Mutating a nanobody against a Lokiarchaeota DUF211 protein

The target was a DUF211 domain-containing protein from Candidatus Lokiarchaeota, possibly a single domain of it.

Target sequence: MIRRLVLDILKPFDPEINIVATELINRCKNSNDVSVNITVYEVDKLTTTCKVIIEGTHLDYDEIQEILISMNCVIHSLDQVVAGSKLVEDIDTPLD

Starting nanobody, numbered sequentially along the chain: QVKLEESGGGLVQAGGSLRLSCAASERTDSINQMAWFRQAPGAEREFVAVIGWITGRIYYADSVKGRFTISRDNAKVTVYLQMNNLKREDTAVYFCAVRLLGRRGRAPEFVVYWGQGTQVTVSS

All structures and binding effects here were computed, and it would take experiments to confirm them.

Design 1. S30Q+N32W+R57N was predicted to diminish binding sharply against the starting nanobody, the first reference. In CDR1, S30 had only grazed target N72, but N32 had rested on target P12 and hydrogen-bonded to N72 and the D14 backbone. R57 in CDR2 had lain along target F13, D14 and E16. The mutant had no reliable pose, so I can only infer that the bulky tryptophan or the shortened residue 57 disrupted this fit.

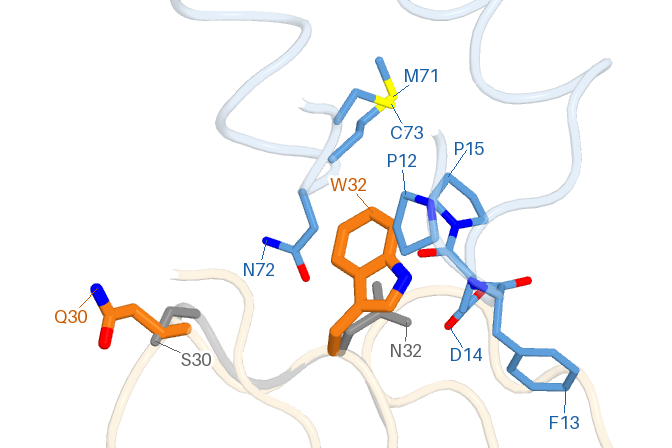
N32W and S30Q overlaid on the reference pose near target P12, D14 and N72, with old side chains gray, new ones orange and target residues blue. These views use one predicted model apiece and draw its polar contacts as dashes; the text follows the consensus of the predictions, so the two can differ.

Design 2. N32T+W53L+I58M was predicted to diminish binding, and its placement on the target was uncertain. Threonine is shorter than asparagine and may not have reproduced the hydrogen bonds of N32. In CDR2, W53 had bonded to target D14 through its backbone and I58 had just brushed F13, so any cost there may have come through loop shape.

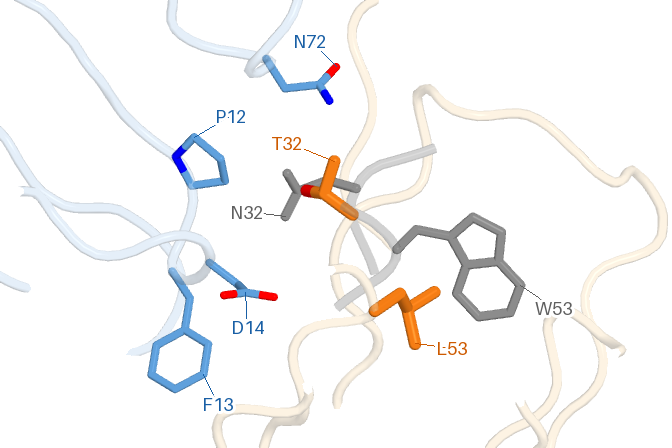
N32T and W53L beside target P12, F13, D14 and N72.

Design 3. With N32S+G52R+Y59M, predicted binding diminished greatly. No dependable complex emerged. Besides shortening N32, the design removed the Y59 ring that had leaned on target F13 and put arginine where the CDR2 glycine had skimmed F13 and D14, probably a tight spot.

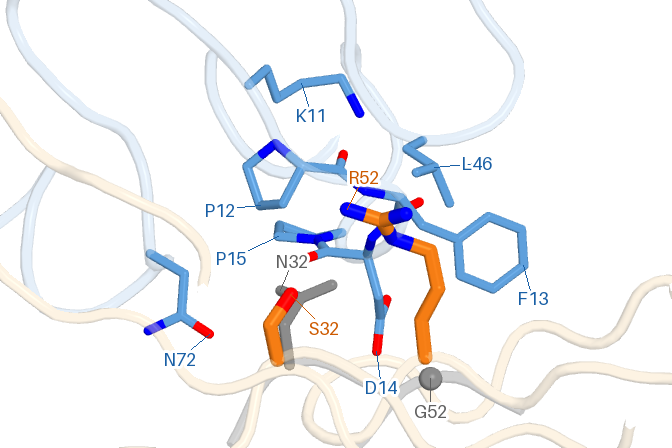
N32S and G52R overlaid on the reference pose near target F13, D14 and N72.

Design 4. I54F+F110L was predicted to diminish binding. I54 in CDR2 had sat against target D14, M71 and N72, and F110 in CDR3 against L10, P12 and T47. Both replacements were still hydrophobic, which suggested a problem of shape, but without a trustworthy pose neither could be singled out.

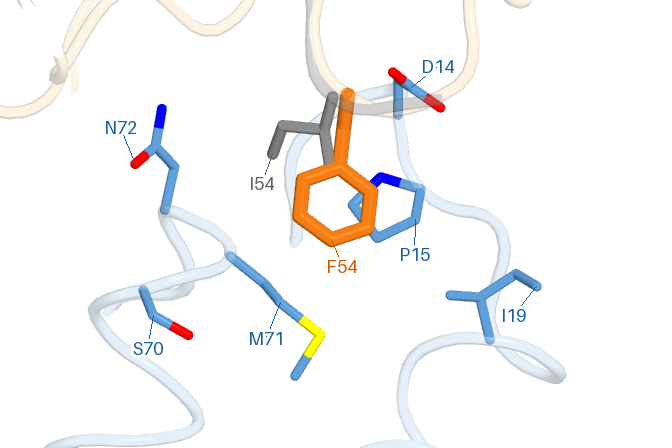
I54F beside target D14, M71 and N72.

Design 5. G52E+R57V+R99Y was predicted to diminish binding severely, with no convincing pose. Glutamate at 52 would have brought bulk and negative charge close to acidic target D14. Valine lacked the reach of R57, which had hydrogen-bonded to the target F13 backbone, and tyrosine may have been unable to copy the bond from CDR3 residue R99 to the target L46 backbone.

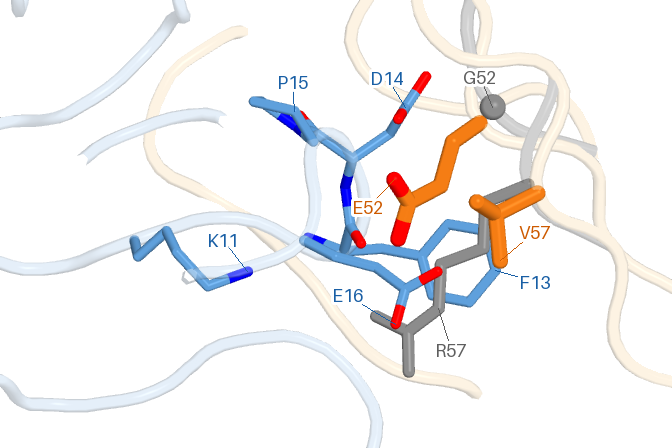
R57V and G52E overlaid on the reference pose near target F13, D14 and E16.

Design 6. Q33D+G102I+F110L was predicted to boost binding and became the reference. In CDR1, D33 touched target F13 as glutamine had, and CDR3 position 102 stayed without a lasting contact. L110 kept target L10 and P12 and exchanged T47 for V74, while binder F47 and V50 picked up target L46. Leucine may have settled better on this nonpolar patch, though the gain belonged to the whole set. Since F110L was also in design 4, suspicion there shifted toward I54F.

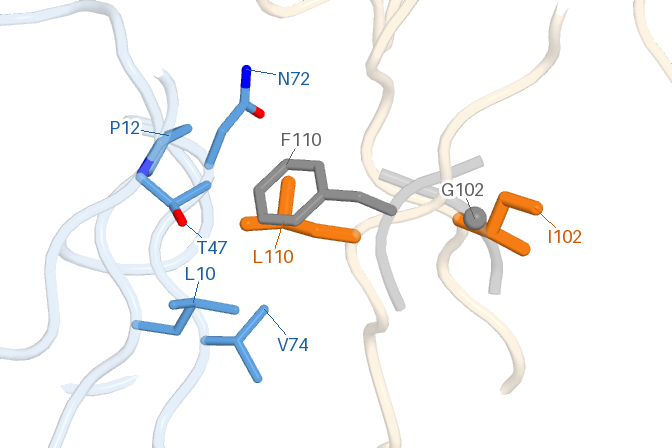
F110L and G102I with target L10, P12, T47 and V74.

Design 7. For I58T+A107H, the prediction was strongly diminished binding. The complex could not be modelled with confidence. I58 had only brushed target F13 and A107 in CDR3 had no regular partner, so the contacts did not explain the loss.

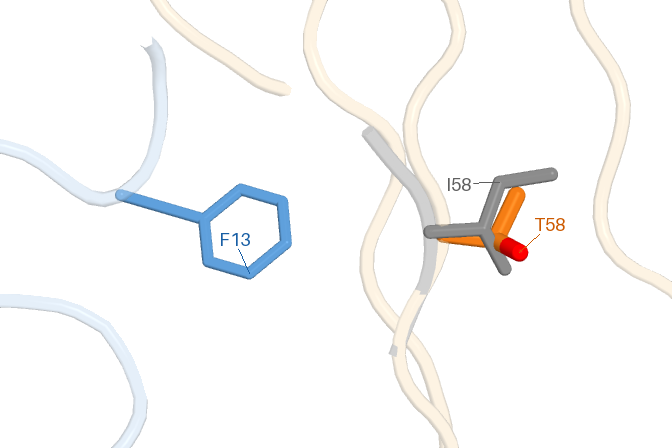
I58T overlaid on the reference pose beside target F13.

Design 8. T55N+L110F was predicted to diminish binding heavily, again without a credible pose. T55 in CDR2 had hydrogen-bonded to target D14 through both backbone and side chain and had touched P15. Asparagine may have spoiled that geometry, while restoring phenylalanine at 110 undid part of design 6.

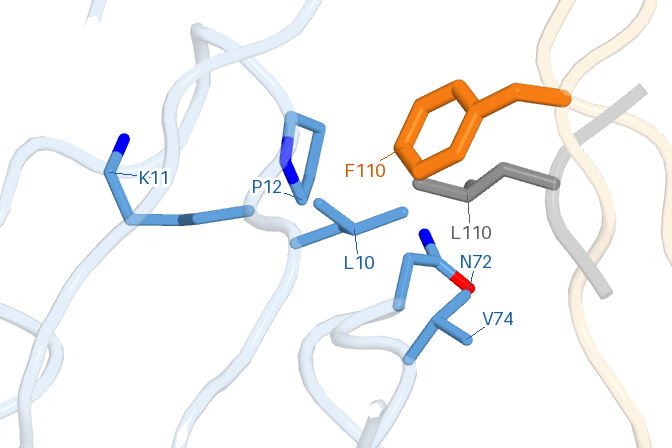
L110F beside target L10, P12 and V74.

Design 9. Y59M+L110Y was predicted to diminish binding. M59 still touched target F13, and Y110 kept the leucine's partners while adding a hydrogen bond to the target N72 backbone. However, binder N32 no longer pressed against target D14 and N72, and binder F47 left target L46. The larger residue at 110 may have gained its bond at its neighbours' expense, or F13 may have preferred a ring at 59.

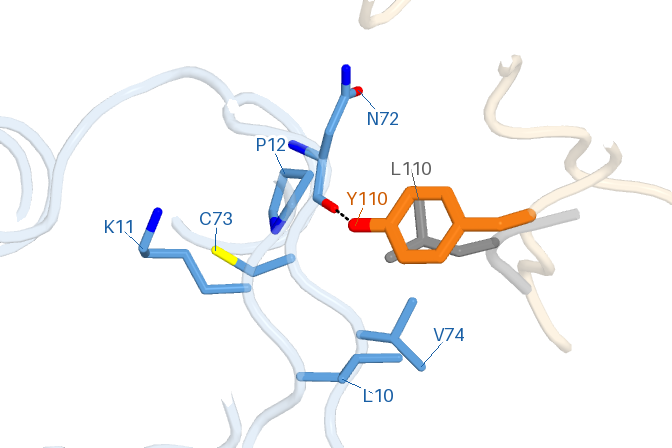
L110Y beside target L10, P12, N72 and V74.

Design 10. N32F+I58L was predicted to diminish binding by a wide margin. F32 still touched target P12 and N72 but lost D14, including the hydrogen bond to its backbone, which a phenyl ring cannot make. Binder I54 also stopped resting on D14. L58 remained at the fringe of target F13, so the weakened hold on D14 seemed the likelier cause.

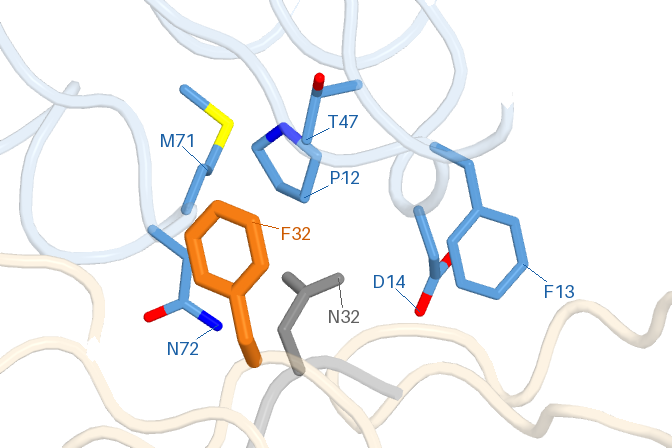
N32F beside target P12, D14 and N72.

Design 11. R99L+R106G+A107H, all in CDR3, was predicted to boost binding and replaced the reference. L99 kept target L46 but gave up T47, while G106 and H107 came within grazing distance of target H76. The nanobody shifted: N32 let go of target P12 and D14, and D33 hydrogen-bonded to the F13 and D14 backbone despite lying near the negative charge of D14. Leucine plausibly suited nonpolar L46 better than arginine had, but no mutation was isolated.

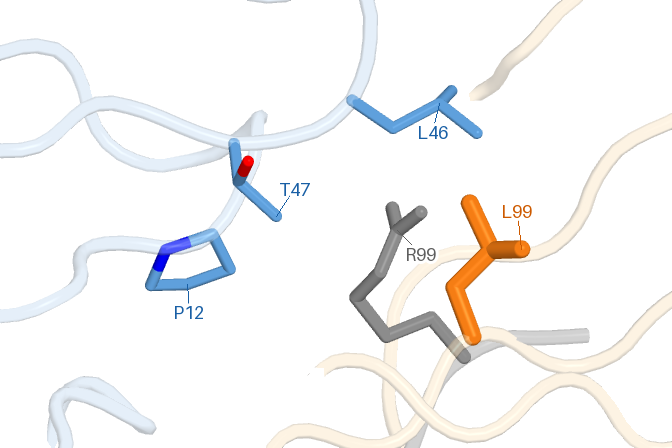
R99L beside target P12, L46 and T47.

Design 12. L99R+R103Y+L110R was predicted to diminish binding substantially. R99 still reached target L46. CDR3 residue R103 had touched target V74 and bonded to the I75 and H76 backbone, whereas tyrosine merely skimmed I69. R110 traded packing on target L46 and T47 for hydrogen bonds to the L10 and N72 backbone, and binder D33 lost its backbone partners. Putting charge on a largely nonpolar surface was probably costly.

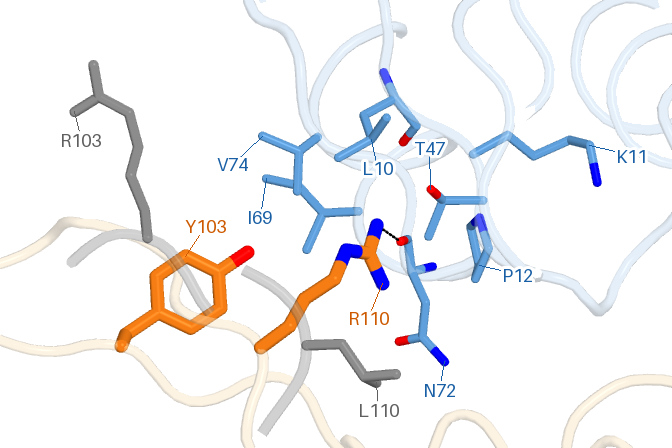
L110R and R103Y with target L10, T47, I69, N72 and V74, the old binder overlaid on the new pose.

Design 13. Predicted binding was much diminished by D33E+L99N+H107I. E33 kept the bonds to the target F13 and D14 backbone, and I107 lost a faint touch with target H76. In a shifted pose, N99 left target L46 and bonded to N72 through its own backbone. Binder V50 also came off L46, so uncovering that hydrophobic side chain was a plausible cause.

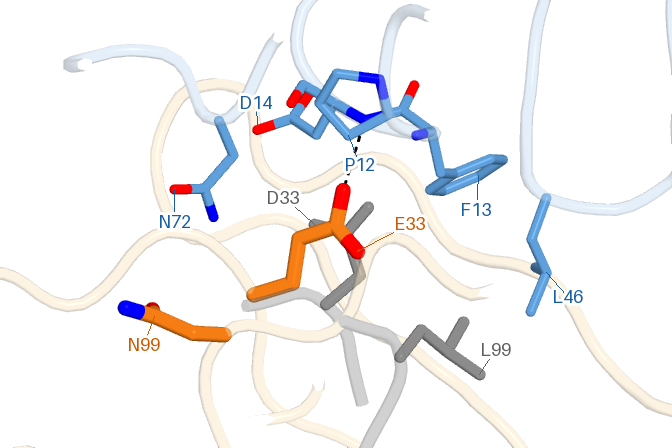
D33E and L99N beside target F13, D14, L46 and N72.

Design 14. D33N+H107L+P108A was predicted to leave binding about unchanged, and the reference stayed. N33 shed the charge clash with target D14 and kept the bond to its backbone, but lost F13, perhaps an even trade. In CDR3, L107 grazed target H76 as histidine had, and A108 retained the proline's contacts with target L10, V74 and H76, suggesting some tolerance at both positions.

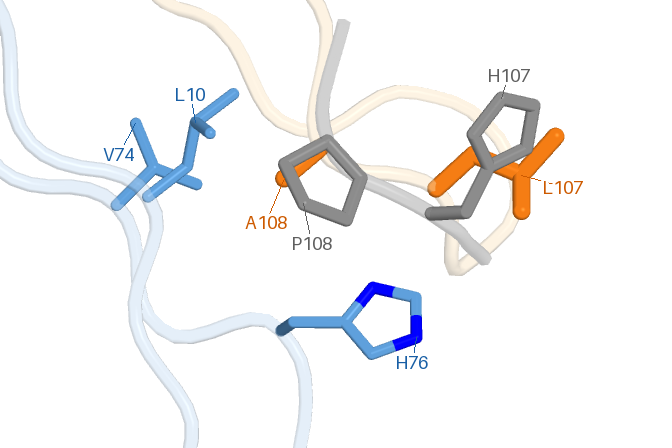
P108A and H107L beside target L10, V74 and H76.

Design 15. D33P+T55R+L101I was predicted to diminish binding markedly. In CDR3, I101 added target T47 and V74 to the leucine's L10, K11 and P12. R55 formed a salt bridge with target E16, but binder R57 lost its own, and the threonine's side-chain bond to target D14 disappeared. P33 touched target F13 without the aspartate's hydrogen bonds. The added contacts apparently did not offset these losses, or the strain a proline can put on a loop.

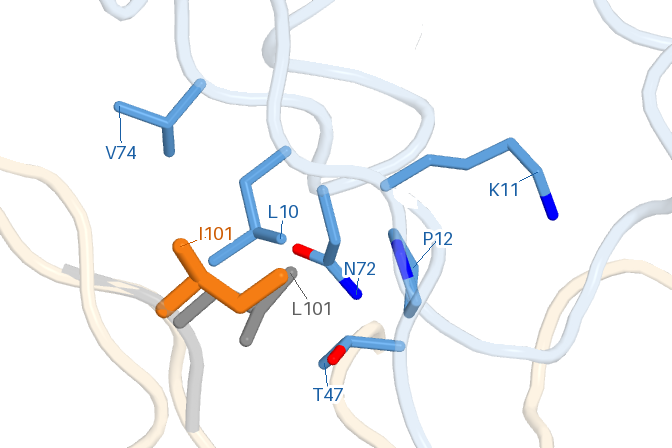
L101I beside target L10, K11, P12, T47 and V74.

Design 16. D33S+L101F was predicted to boost binding and became the reference. S33 kept touching target F13, dropping the aspartate's hydrogen bonds along with its repulsion from D14. The pose shifted, with F101 lying on target I69, N72 and V74 instead of L10, K11 and P12. Binder N32 regained target P12 and its bond to the D14 backbone. Charge relief and a ring on a mostly hydrophobic patch could both have helped.

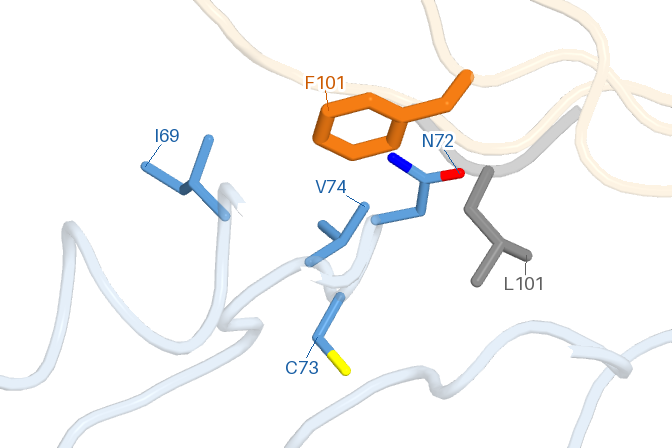
L101F beside target I69, N72 and V74, the old binder overlaid on the new pose.

Design 17. G52L+F101Y+V112F was predicted to diminish binding steeply. Y101 gained a hydrogen bond to the target C73 backbone but lost I69, and F112 in CDR3 added target K45 to the valine's L46. L52 pressed on target F13 and D14, while binder N32 lost D14 and S33 lost F13. Leucine may have wedged CDR1 away, consistent with the poor results of the other replacements for G52.

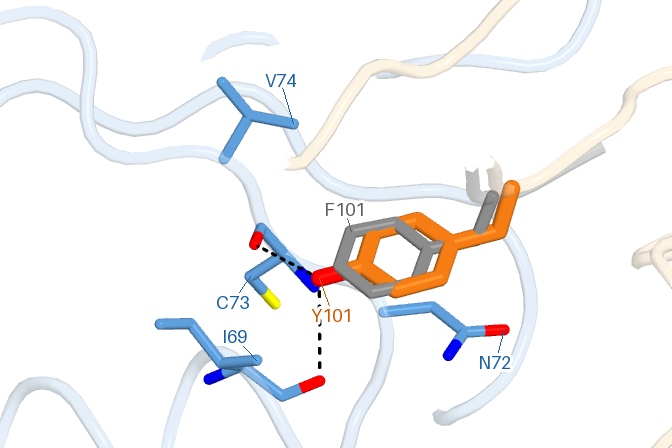
F101Y beside target I69, N72, C73 and V74.

Design 18. N32D+S33L was predicted to diminish binding greatly. D32 bonded to the target F13 backbone in place of the asparagine's bonds to D14 and N72, and its charge may have been unwelcome near D14. L33 reached target L46 as well as F13, but binder A35 and V50 came off L46 and W53 lost its backbone bond to target D14, suggesting that the larger side chain displaced its neighbours.

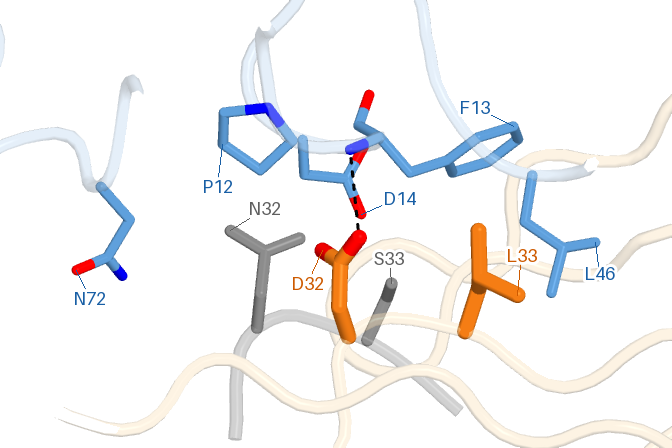
N32D and S33L beside target F13, D14, L46 and N72.

The best overall was design 16, which carried Q33S+R99L+L101F+G102I+R106G+A107H+F110L. It had a confidently modelled interface and was predicted to bind far better than the starting nanobody.

Final sequence: QVKLEESGGGLVQAGGSLRLSCAASERTDSINSMAWFRQAPGAEREFVAVIGWITGRIYYADSVKGRFTISRDNAKVTVYLQMNNLKREDTAVYFCAVLLFIRRGGHPELVVYWGQGTQVTVSS

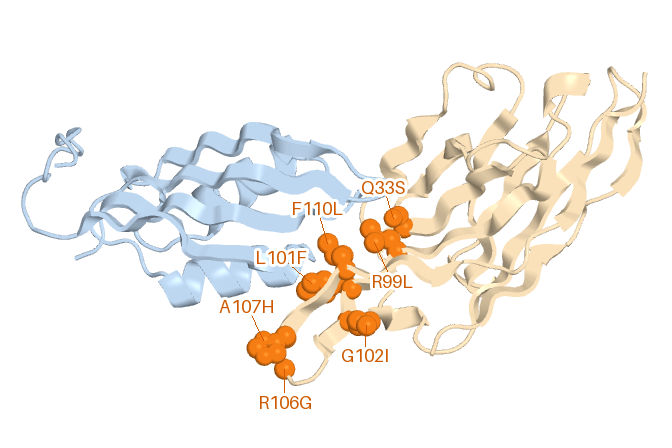
The final complex, with the target pale blue, the binder pale orange and side chains that differ from the start as orange spheres.

Mutations were always tested in groups, so the preferences at single positions are inferences. Around the target's F13 and D14 loop, the predictions favored precise hydrogen bonding with little added bulk. Binder N32 bonded to the D14 backbone and N72, the backbone of binder residues 53 to 55 held D14, and the T55 hydroxyl reinforced it. Target F13 was surrounded by binder S33, V50, R57 and Y59. The favored choices were asparagine at 32, a small neutral residue at 33, glycine at 52 and threonine at 55. Every design that replaced N32, G52, T55, R57, Y59 or even the peripheral I58 was predicted to bind worse.

On the neighbouring nonpolar surface, the predictions favored hydrophobic side chains of the right size: L99 on target P12, L46 and T47, F101 on I69, N72 and V74, and L110 on L10, P12, T47 and V74. Binder A35, F37, V50 and V112 completed the cover over target L46. They argued against polar or charged residues at 99, arginine or aromatic rings at 110, and bulk at 32, 33 or 52. An extra hydrogen bond or salt bridge was a poor reason to keep a mutation when it came with a looser hold on target D14 or L46.